Q: The target is the TfoX N-terminal domain-containing protein from Dehalogenimonas: MKWEKCSTELSATLAAATAGSPAQKRMMFGCPAYFINDNMVTGVHQSNIILRLSEADRRSMFKEFDEAAPFEPFSGRSMKEYLALPAVVSDNSTVFQSWLSKAFG

The starting antibody Fv, numbered sequentially along its heavy (HC) and light (LC) chains, is: VH: EVQLVESGGGLVRPGRSLRLSCTVSGFSVSHITISWVRQAPGKGLEWISFIRIKLYGYTKEYAASVKGRFTISRDDSKNIAYLQMNSLKTEDTAVYYCTRLQREQTDDRISWSVGVWGQGTTVTVSS VL: DIQMTQSPSSLSASVGDRVTITCRTSQDIGTNLAWYQQKPGKAPKLLIFDATSLETGVPSRFSGSGSGTVFTLTISSLQPEDFAAYYCQQSTGGTITFGQGTRLEIK

Predicted complex (target, then binder):
């Protein structure tokens, strides 16, 4: 298939991880996204969890994982504030929670 | 913390072969790009080769000075990378550093920096 | 291949001096330039990435500037631990090239 549906597993993971947060859930292109003051903090895009991170935190992710990538929801246009989390991060509960907390801080 | 430890250096005659190993600890090698940099006695740094991760097809690049003679490889299951050096010349005499390349996020350019260095292993090619 | 030329090749300076080292490239590399420090018998250490950005843990007396084909590393007030070799590095075009190095010695 040339296109990919939103991961239901990641959607459930992110729903559990954001429970009790002040973020407001919205559905964007069939995927959950979580907003604070109209800014997306985290969400799911196809097979990746997306985080909004500081420049320093984004650099740390790139230093640790060659798999890390910018978030590009539109062809050829990256959203500089966001990263698409590699599976190695999102599949490890402890590592994922550490990075998710940086997105909310 | 990521640590890189080189081994396999030694004295070898011209025309012979030698294989260097780089053992990675504190992190899985499967998530990092490994590179080799050498430094001849009293000289500057010379990048030799890198190998990317499986996600990027294990893509390899070589400096012109070693292309065709040296082969970089990795065994992710053993947390090891290798540099196979064939047809060695006296000018290959150097300290060889195993390194990790890290990608610096810039606007629309990819920038590499060398963030982690091993202590080096010495290769001497002499008659 | 992109050629990298550092100047000077060596210099002598005293503690407290301001020192500038220049790296010139044969092609426009944007801001894709890093600086390294190497002390005798030790592996190099990253100082500056992306031409001007200071690596974590590097003292603020180090700074980088430039873009395109001319770049500088400046040490605003030399300390005894700063006497070392310094290298610039680029990675444009899929390969990596270092400058030939600059040796900074105590006067």
């Amino acid at each position: 298939m040339k296109w990919e549906k939103c991961s239901t597993e990641l959607s459930a993971t992110l729903a559990a991880a954001t429970a009790g947060s002040p973020a407001q859930k919205r559905m964007m292109f069939g995927c959950p996204a979580y907003f604070i003051n109209d800014n997306m903090v985290t969400g799911v895009h196809q097979s990746n969890i997306i985080l909004r991170l500081s420049e320093a935190d984004r650099r740390s992710m790139f230093k640790e994982f060659d798999e890390a990538a910018p978030f590009e929801p539109f062809s050829g246009r990256s959203m500089k504030e966001y990263l698409a989390l590699p599976a190695v991060v999102s599949d490890n509960s402890t590592v994922f929670q550490s990075w998710l907390s940086k997105a909310f801080g | 913390e990521v640590q890189l430890v080189e081994s396999g250096g030694g004295l070898v005659r011209p025309g012979r072969s030698l294989r260097l190993s780089c053992t990675v600890s504190g992190f899985s090698v499967s998530h990092i790009t490994i590179s080799w940099v050498r430094q001849a006695p009293g000289k500057g740094l010379e990048w030799i080769s890198f190998i990317r991760i499986k996600l990027y097809g294990y893509t390899k690049e070589y400096a012109a000075s070693v292309k065709g003679r040296f082969t970089i490889s990795r065994d992710d299951s053993k947390n090891i990378a290798y540099l196979q050096m064939n047809s060695l010349k006296t000018e290959d005499t150097a300290v060889y550093y195993c390194t990790r390349l890290q990608r610096e996020q810039t606007d629309d350019r990819i920038s590499w920096s060398v963030g982690v260095w091993g202590q080096g292993t010495t290769v001497t090619v002499s008659s | 291949d992109i050629q990298m030329t550092q100047s000077p090749s060596s210099l002598s300076a005293s503690v407290g001096d301001r020192v500038t080292i220049t790296c010139r490239t044969s092609q426009d590399i944007g801001t894709n330039l890093a600086w390294y420090q190497q002390k005798p018998g030790k592996a190099p250490k990253l100082l500056i990435f992306d031409a001007t950005s200071l690596e974590t843990g590097v003292p603020s007396r180090f700074s980088g500037s430039g873009s395109g084909t001319v770049f500088t590393l400046t040490i605003s007030s030399l300390q005894p631990e700063d006497f070392a070799a310094y290298y610039c590095q680029q990675s444009t075009g899929g390969t990596i090239t270092f400058g030939q190095g600059t040796r900074l010695e105590i006067k």

A: All structures and binding outcomes here are computed, with no experiment behind them.

Q: Is it correct to say that HC I32Y+Q105L is predicted to outperform the starting design?

A: No, it is predicted to underperform. Ile32 in CDR-H1 grazes target Glu64 and Asp66, while Gln105 in CDR-H3 rests on target Phe62. The variant has no reliable pose, so either substitution could be responsible.

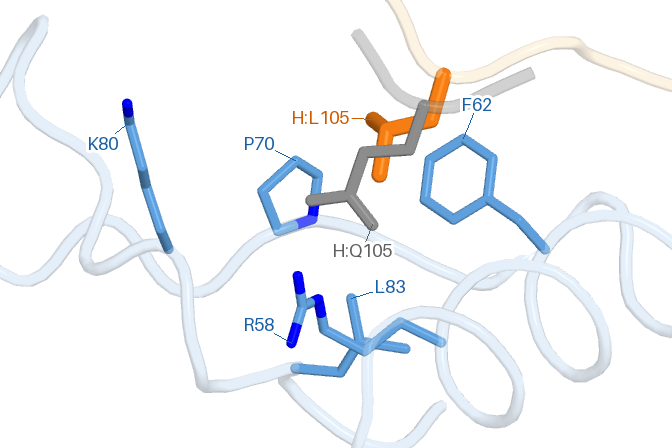
HC Q105L near target Phe62, Pro70 and Lys80, with the old side chain gray, the new one orange and target residues blue. Only one of the repeated predictions is pictured each time, with dashes for its possible hydrogen bonds; the text goes by what most predictions agree on, which may be fewer bonds.

Q: Hypothetically, would HC L55K+E104H make binding worse or better?

A: Far better, by prediction, and this becomes the baseline. In CDR-H2, Lys55 keeps leucine's packing on target Glu67 and adds a hydrogen bond to its backbone. In CDR-H3, His104 trades glutamate's salt bridge with target Arg59 for packing on Lys63.

The pose shifts: CDR-H1 loses some contacts, while HC Arg100 and Arg103 gain hydrogen bonds to the target backbone from Lys63 to Phe65. A more positive binder may suit this acidic stretch, though neither substitution can be credited alone.

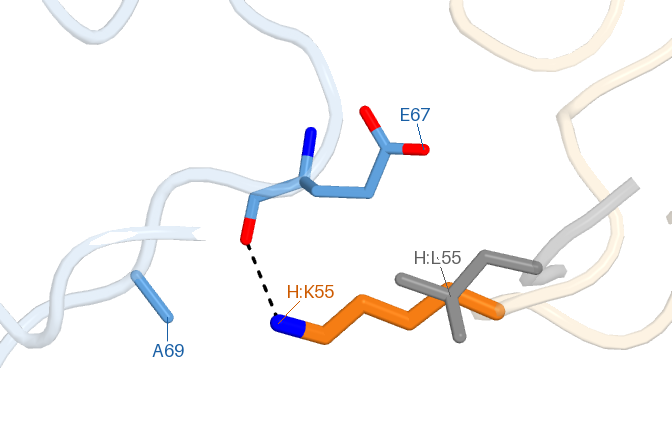
HC L55K beside target Glu67 and Ala69.

Q: What is the expected outcome of HC S30D + LC E55F?

A: Probably greatly diminished binding, with no dependable pose. LC Glu55 in CDR-L2 forms a salt bridge with target Lys63 that phenylalanine cannot make. HC Ser30 in CDR-H1 skims target Glu67, which might repel an aspartate.

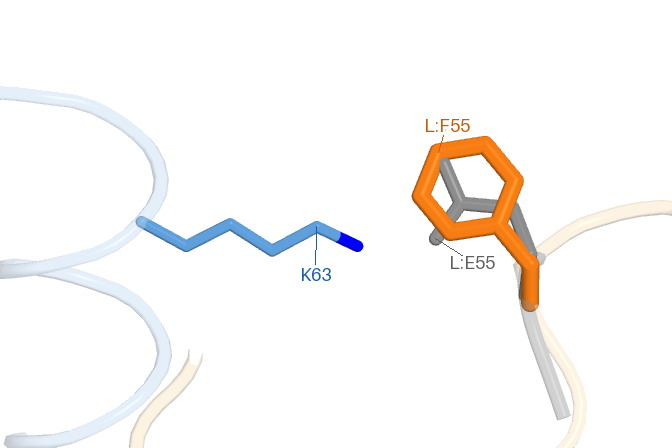
LC E55F near target Lys63, overlaid on the baseline pose.

Q: Does HC F27Y+S30R strengthen or weaken the complex?

A: It is predicted to strengthen it, and both CDR-H1 substitutions join the baseline. Phe27 packs against target Phe65, whereas Tyr27 only brushes Phe65 and Val88. Arg30, like serine, hardly reaches target Glu67. Longer-range charge attraction might help, but the contacts do not explain the gain.

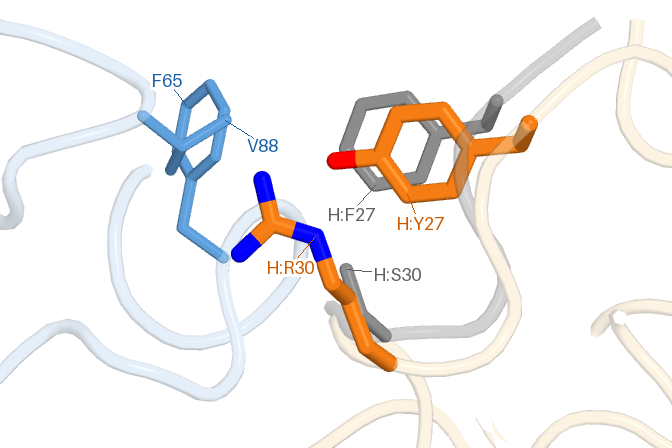
HC F27Y+S30R with target Phe65 and Val88.

Q: If HC I32L+Q105N were the only difference from the baseline, would binding remain the same?

A: No, predicted binding falls sharply. Position 32 goes from grazing target Asp66 to grazing Lys63 and Glu64, and Asn105 keeps the contact with target Phe62 while adding Pro70. The pose moves, however. CDR-H1 gains contacts, but HC Tyr56, Arg100 and Arg103 each lose a hydrogen bond to the target backbone, which may matter more.

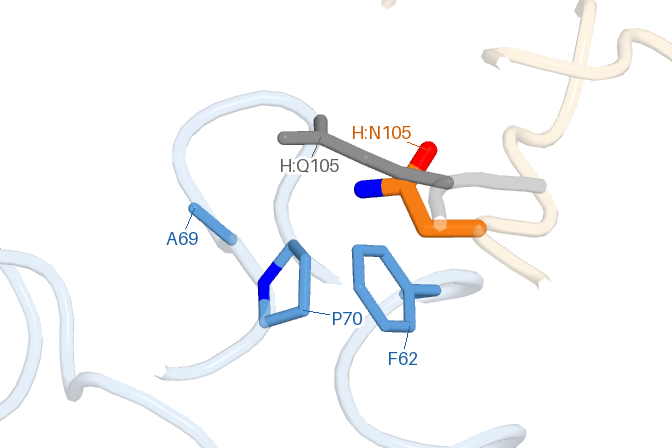
HC Q105N with target Phe62, Ala69 and Pro70, the baseline overlaid on the variant's pose.

Q: What happens to binding if we go with HC H31S+Y56N?

A: It gets weaker in the model. In CDR-H1, Ser31 retains histidine's hydrogen bond to target Glu67, swaps packing on Glu67 and Val88 for Phe65, and adds a backbone bond with Asp66. In CDR-H2, Tyr56 hydrogen-bonds to the backbone of target Asp66 and Ala68, while Asn56 makes no lasting contact. That lost reach is a plausible cause.

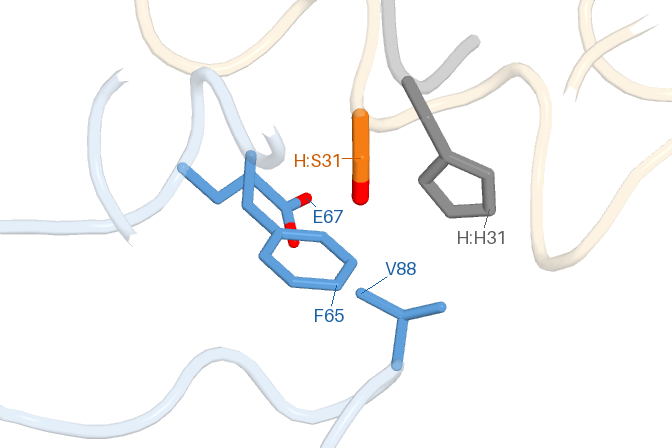
HC H31S among target Phe65, Glu67 and Val88.

Q: Is it correct to say that HC I32L alone outperforms the baseline?

A: Correct, it is predicted to, and it is carried forward. Leucine, like isoleucine, scarcely meets target Asp66, but HC Arg100 gains a salt bridge to that aspartate. The different branching may adjust how neighbouring loops sit. This also points to Q105N as the trouble in the earlier pairing.

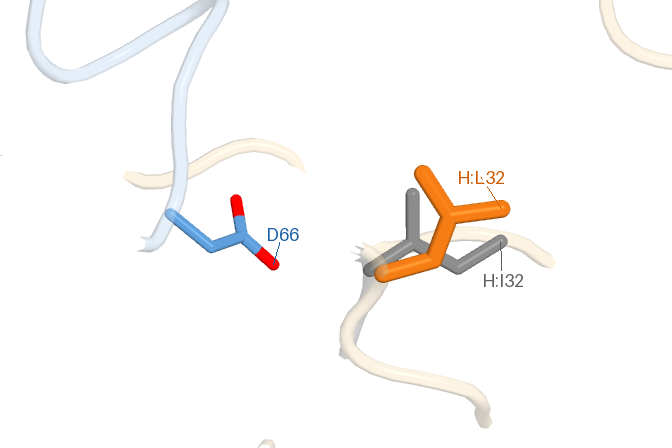
HC I32L near target Asp66.

Q: Hypothetically, would LC F49L+E55Q make binding worse or better?

A: Much worse, the prediction says, and no convincing pose emerges. Framework Phe49 lies against target Lys63 while Glu55 pairs with its charge. Leucine offers less flat surface, and glutamine keeps glutamate's shape without the charge, so both holds on the lysine may suffer.

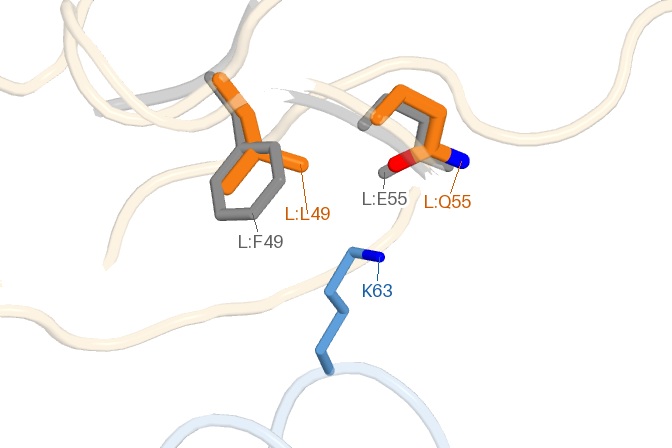
LC F49L+E55Q around target Lys63, overlaid on the baseline pose.

Q: What is the expected outcome of HC Y56E+Q102I?

A: Probably much diminished binding. Glu56 loses tyrosine's bonds to the backbone of target Asp66 and Ala68, and brings negative charge toward an acidic loop. Ile102 in CDR-H3 packs on target Lys63 as glutamine does, but that lysine loses its backbone bond with HC Arg103 and its contact with LC Phe49.

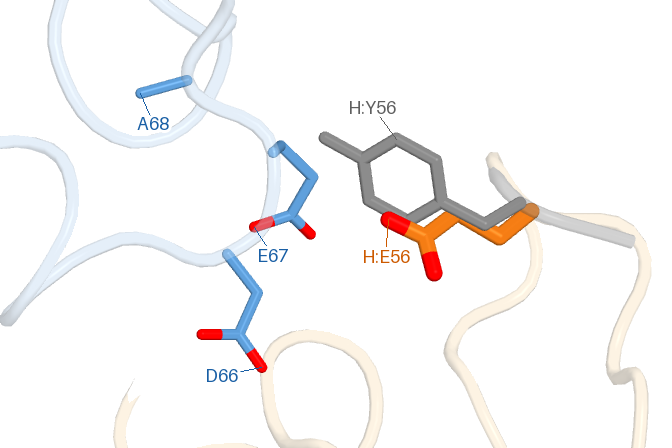
HC Y56E with target Asp66, Glu67 and Ala68.

Q: Does HC R103G + LC F49Y strengthen or weaken the complex?

A: It weakens the modelled complex greatly, leaving the pose uncertain. Arg103 in CDR-H3 packs on target Phe62 and Asp66 and hydrogen-bonds to the backbone of Lys63, Phe65 and Ala68. Glycine removes that side chain and may loosen the loop. The effect of adding a hydroxyl at LC position 49, beside target Lys63, cannot be separated out.

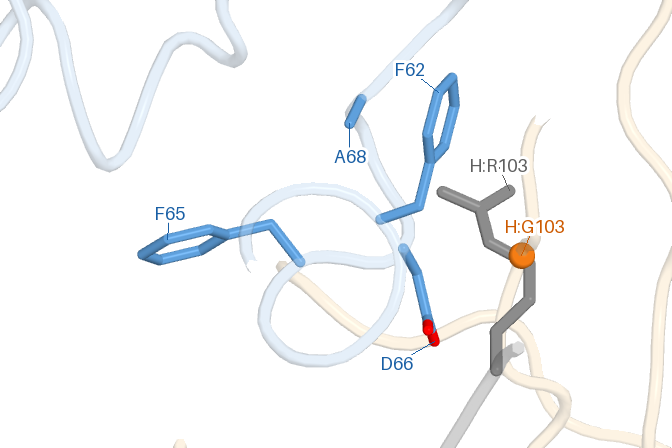
HC R103G with target Phe62, Phe65, Asp66 and Ala68.

Q: If HC L101F+R103L were the only difference, would binding remain the same?

A: No, a large decrease is predicted, again without a trustworthy pose. Leucine at 103 offers bulk but cannot donate arginine's side-chain hydrogen bonds. Leu101, also in CDR-H3, only skims target Asp66, and a phenylalanine there might crowd the loop.

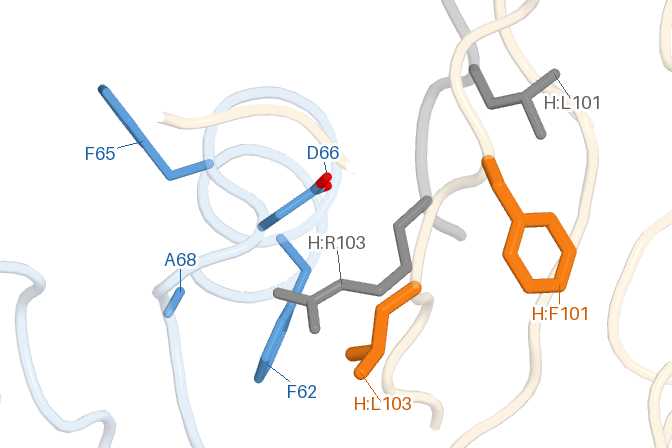
HC L101F+R103L with target Phe62, Phe65, Asp66 and Ala68.

Q: What happens if we go with LC F49L+E55V?

A: Predicted binding gets far weaker, and the pose is unresolved. The ring and the acid that meet target Lys63 both give way to aliphatic side chains. Every replacement of Glu55 so far removes its charge and fares badly, though always alongside another substitution.

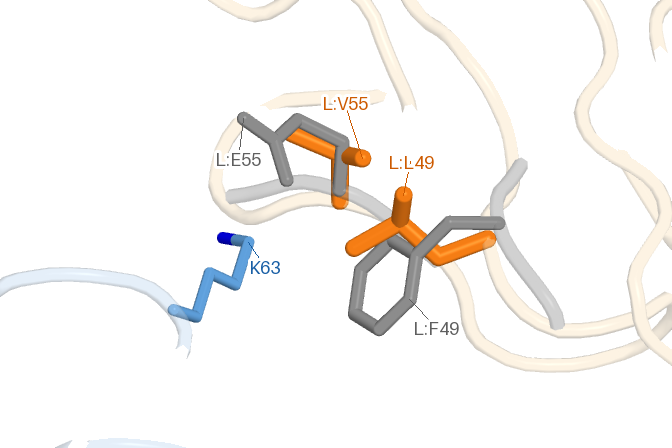
LC F49L+E55V around target Lys63, overlaid on the baseline pose.

Q: Is it correct to say that HC I53R outperforms the baseline?

A: Incorrect; it is predicted to underperform badly, with no settled pose. Ile53 in CDR-H2 packs against target Asp66 and Glu67. Arginine complements their charge, so the loss suggests that a compact fit matters more here.

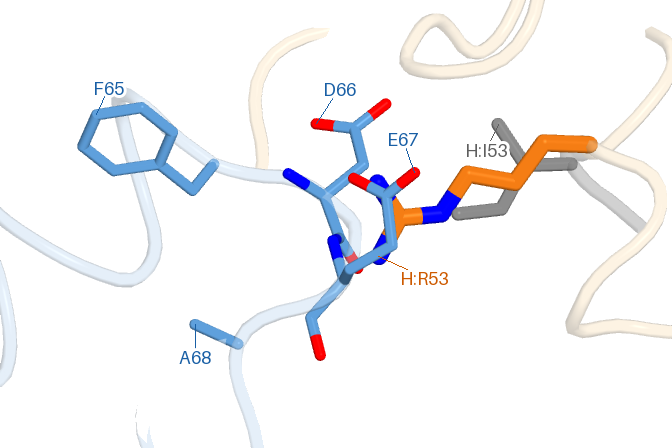
HC I53R by target Phe65, Asp66, Glu67 and Ala68, overlaid on the baseline pose.

Q: Hypothetically, would HC I53L+H104K make binding worse or better?

A: Far worse in the prediction, with no credible pose. Leucine changes the branching that meets target Asp66 and Glu67, while lysine replaces the histidine on target Lys63 and could bring like charges together. Either might account for it.

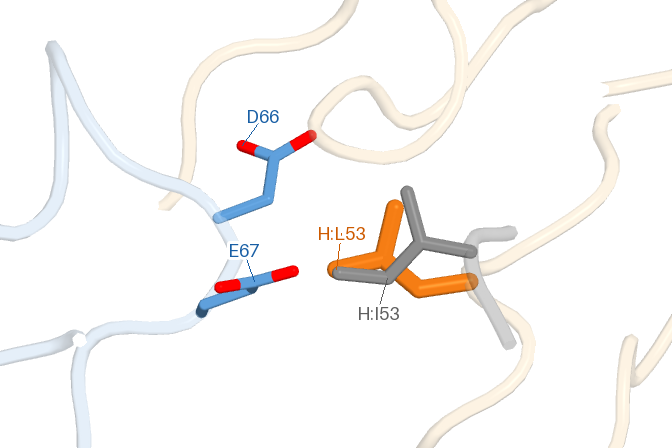
HC I53L beside target Asp66 and Glu67.

Q: What is the expected outcome of HC D107E?

A: Probably unchanged binding, so Asp107 stays. Both acids at this CDR-H3 position pack on target Lys80 and form a salt bridge with it. The flexible lysine presumably accommodates the extra length.

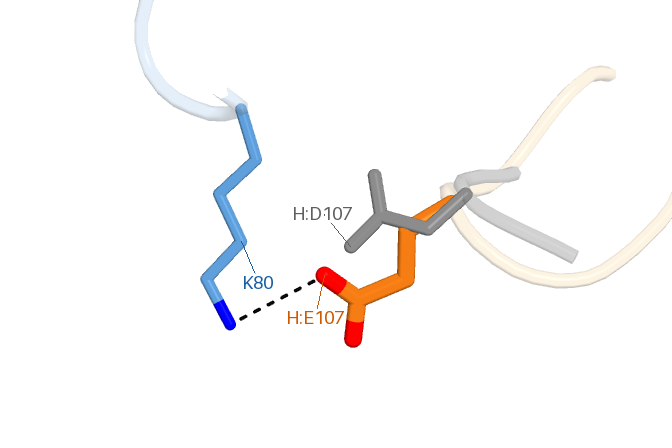
HC D107E beside target Lys80.

Q: Which design is best overall?

A: The one carrying HC F27Y+S30R+I32L+L55K+E104H, which has a confident modelled interface and is predicted to bind far better than the start: VH: EVQLVESGGGLVRPGRSLRLSCTVSGYSVRHLTISWVRQAPGKGLEWISFIRIKKYGYTKEYAASVKGRFTISRDDSKNIAYLQMNSLKTEDTAVYYCTRLQRHQTDDRISWSVGVWGQGTTVTVSS VL: DIQMTQSPSSLSASVGDRVTITCRTSQDIGTNLAWYQQKPGKAPKLLIFDATSLETGVPSRFSGSGSGTVFTLTISSLQPEDFAAYYCQQSTGGTITFGQGTRLEIK

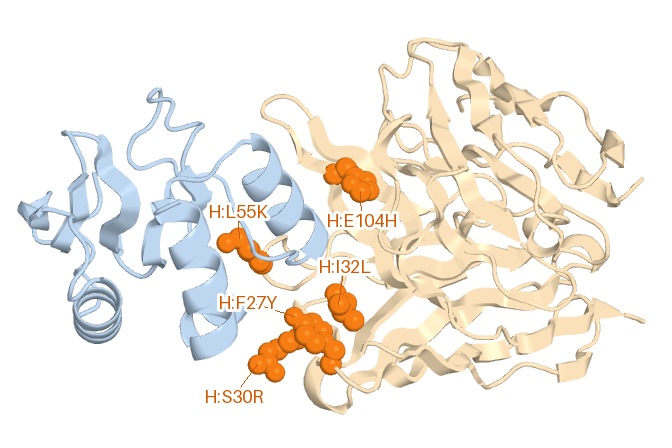
The final complex, target pale blue and binder pale orange, with side chains that differ from the start as orange spheres.

Q: What does this target want from a binder?

A: The predictions favor hydrogen-bond donors that reach the target backbone from Lys63 to Ala68: HC Lys55, Tyr56, Arg100 and Arg103, with Arg100 also pairing with Asp66. Packing comes from compact HC Ile53 on target Asp66 and Glu67, His31 on Glu67 and Val88, and Gln105 on Phe62. Leucine is preferred to isoleucine at HC 32, apparently indirectly.

Target Lys63 is best served by an acid at LC 55, with LC Phe49 and HC Gln102 and His104 packed around it. LC Asp50 pairs with target Arg59, and either acid at HC 107 suits target Lys80.

The predictions disfavor arginine at HC 53 and, on evidence from paired substitutions, shortening HC Tyr56 or Gln105, replacing HC Arg103, neutralizing LC Glu55, or adding acids near target Asp66 and Glu67.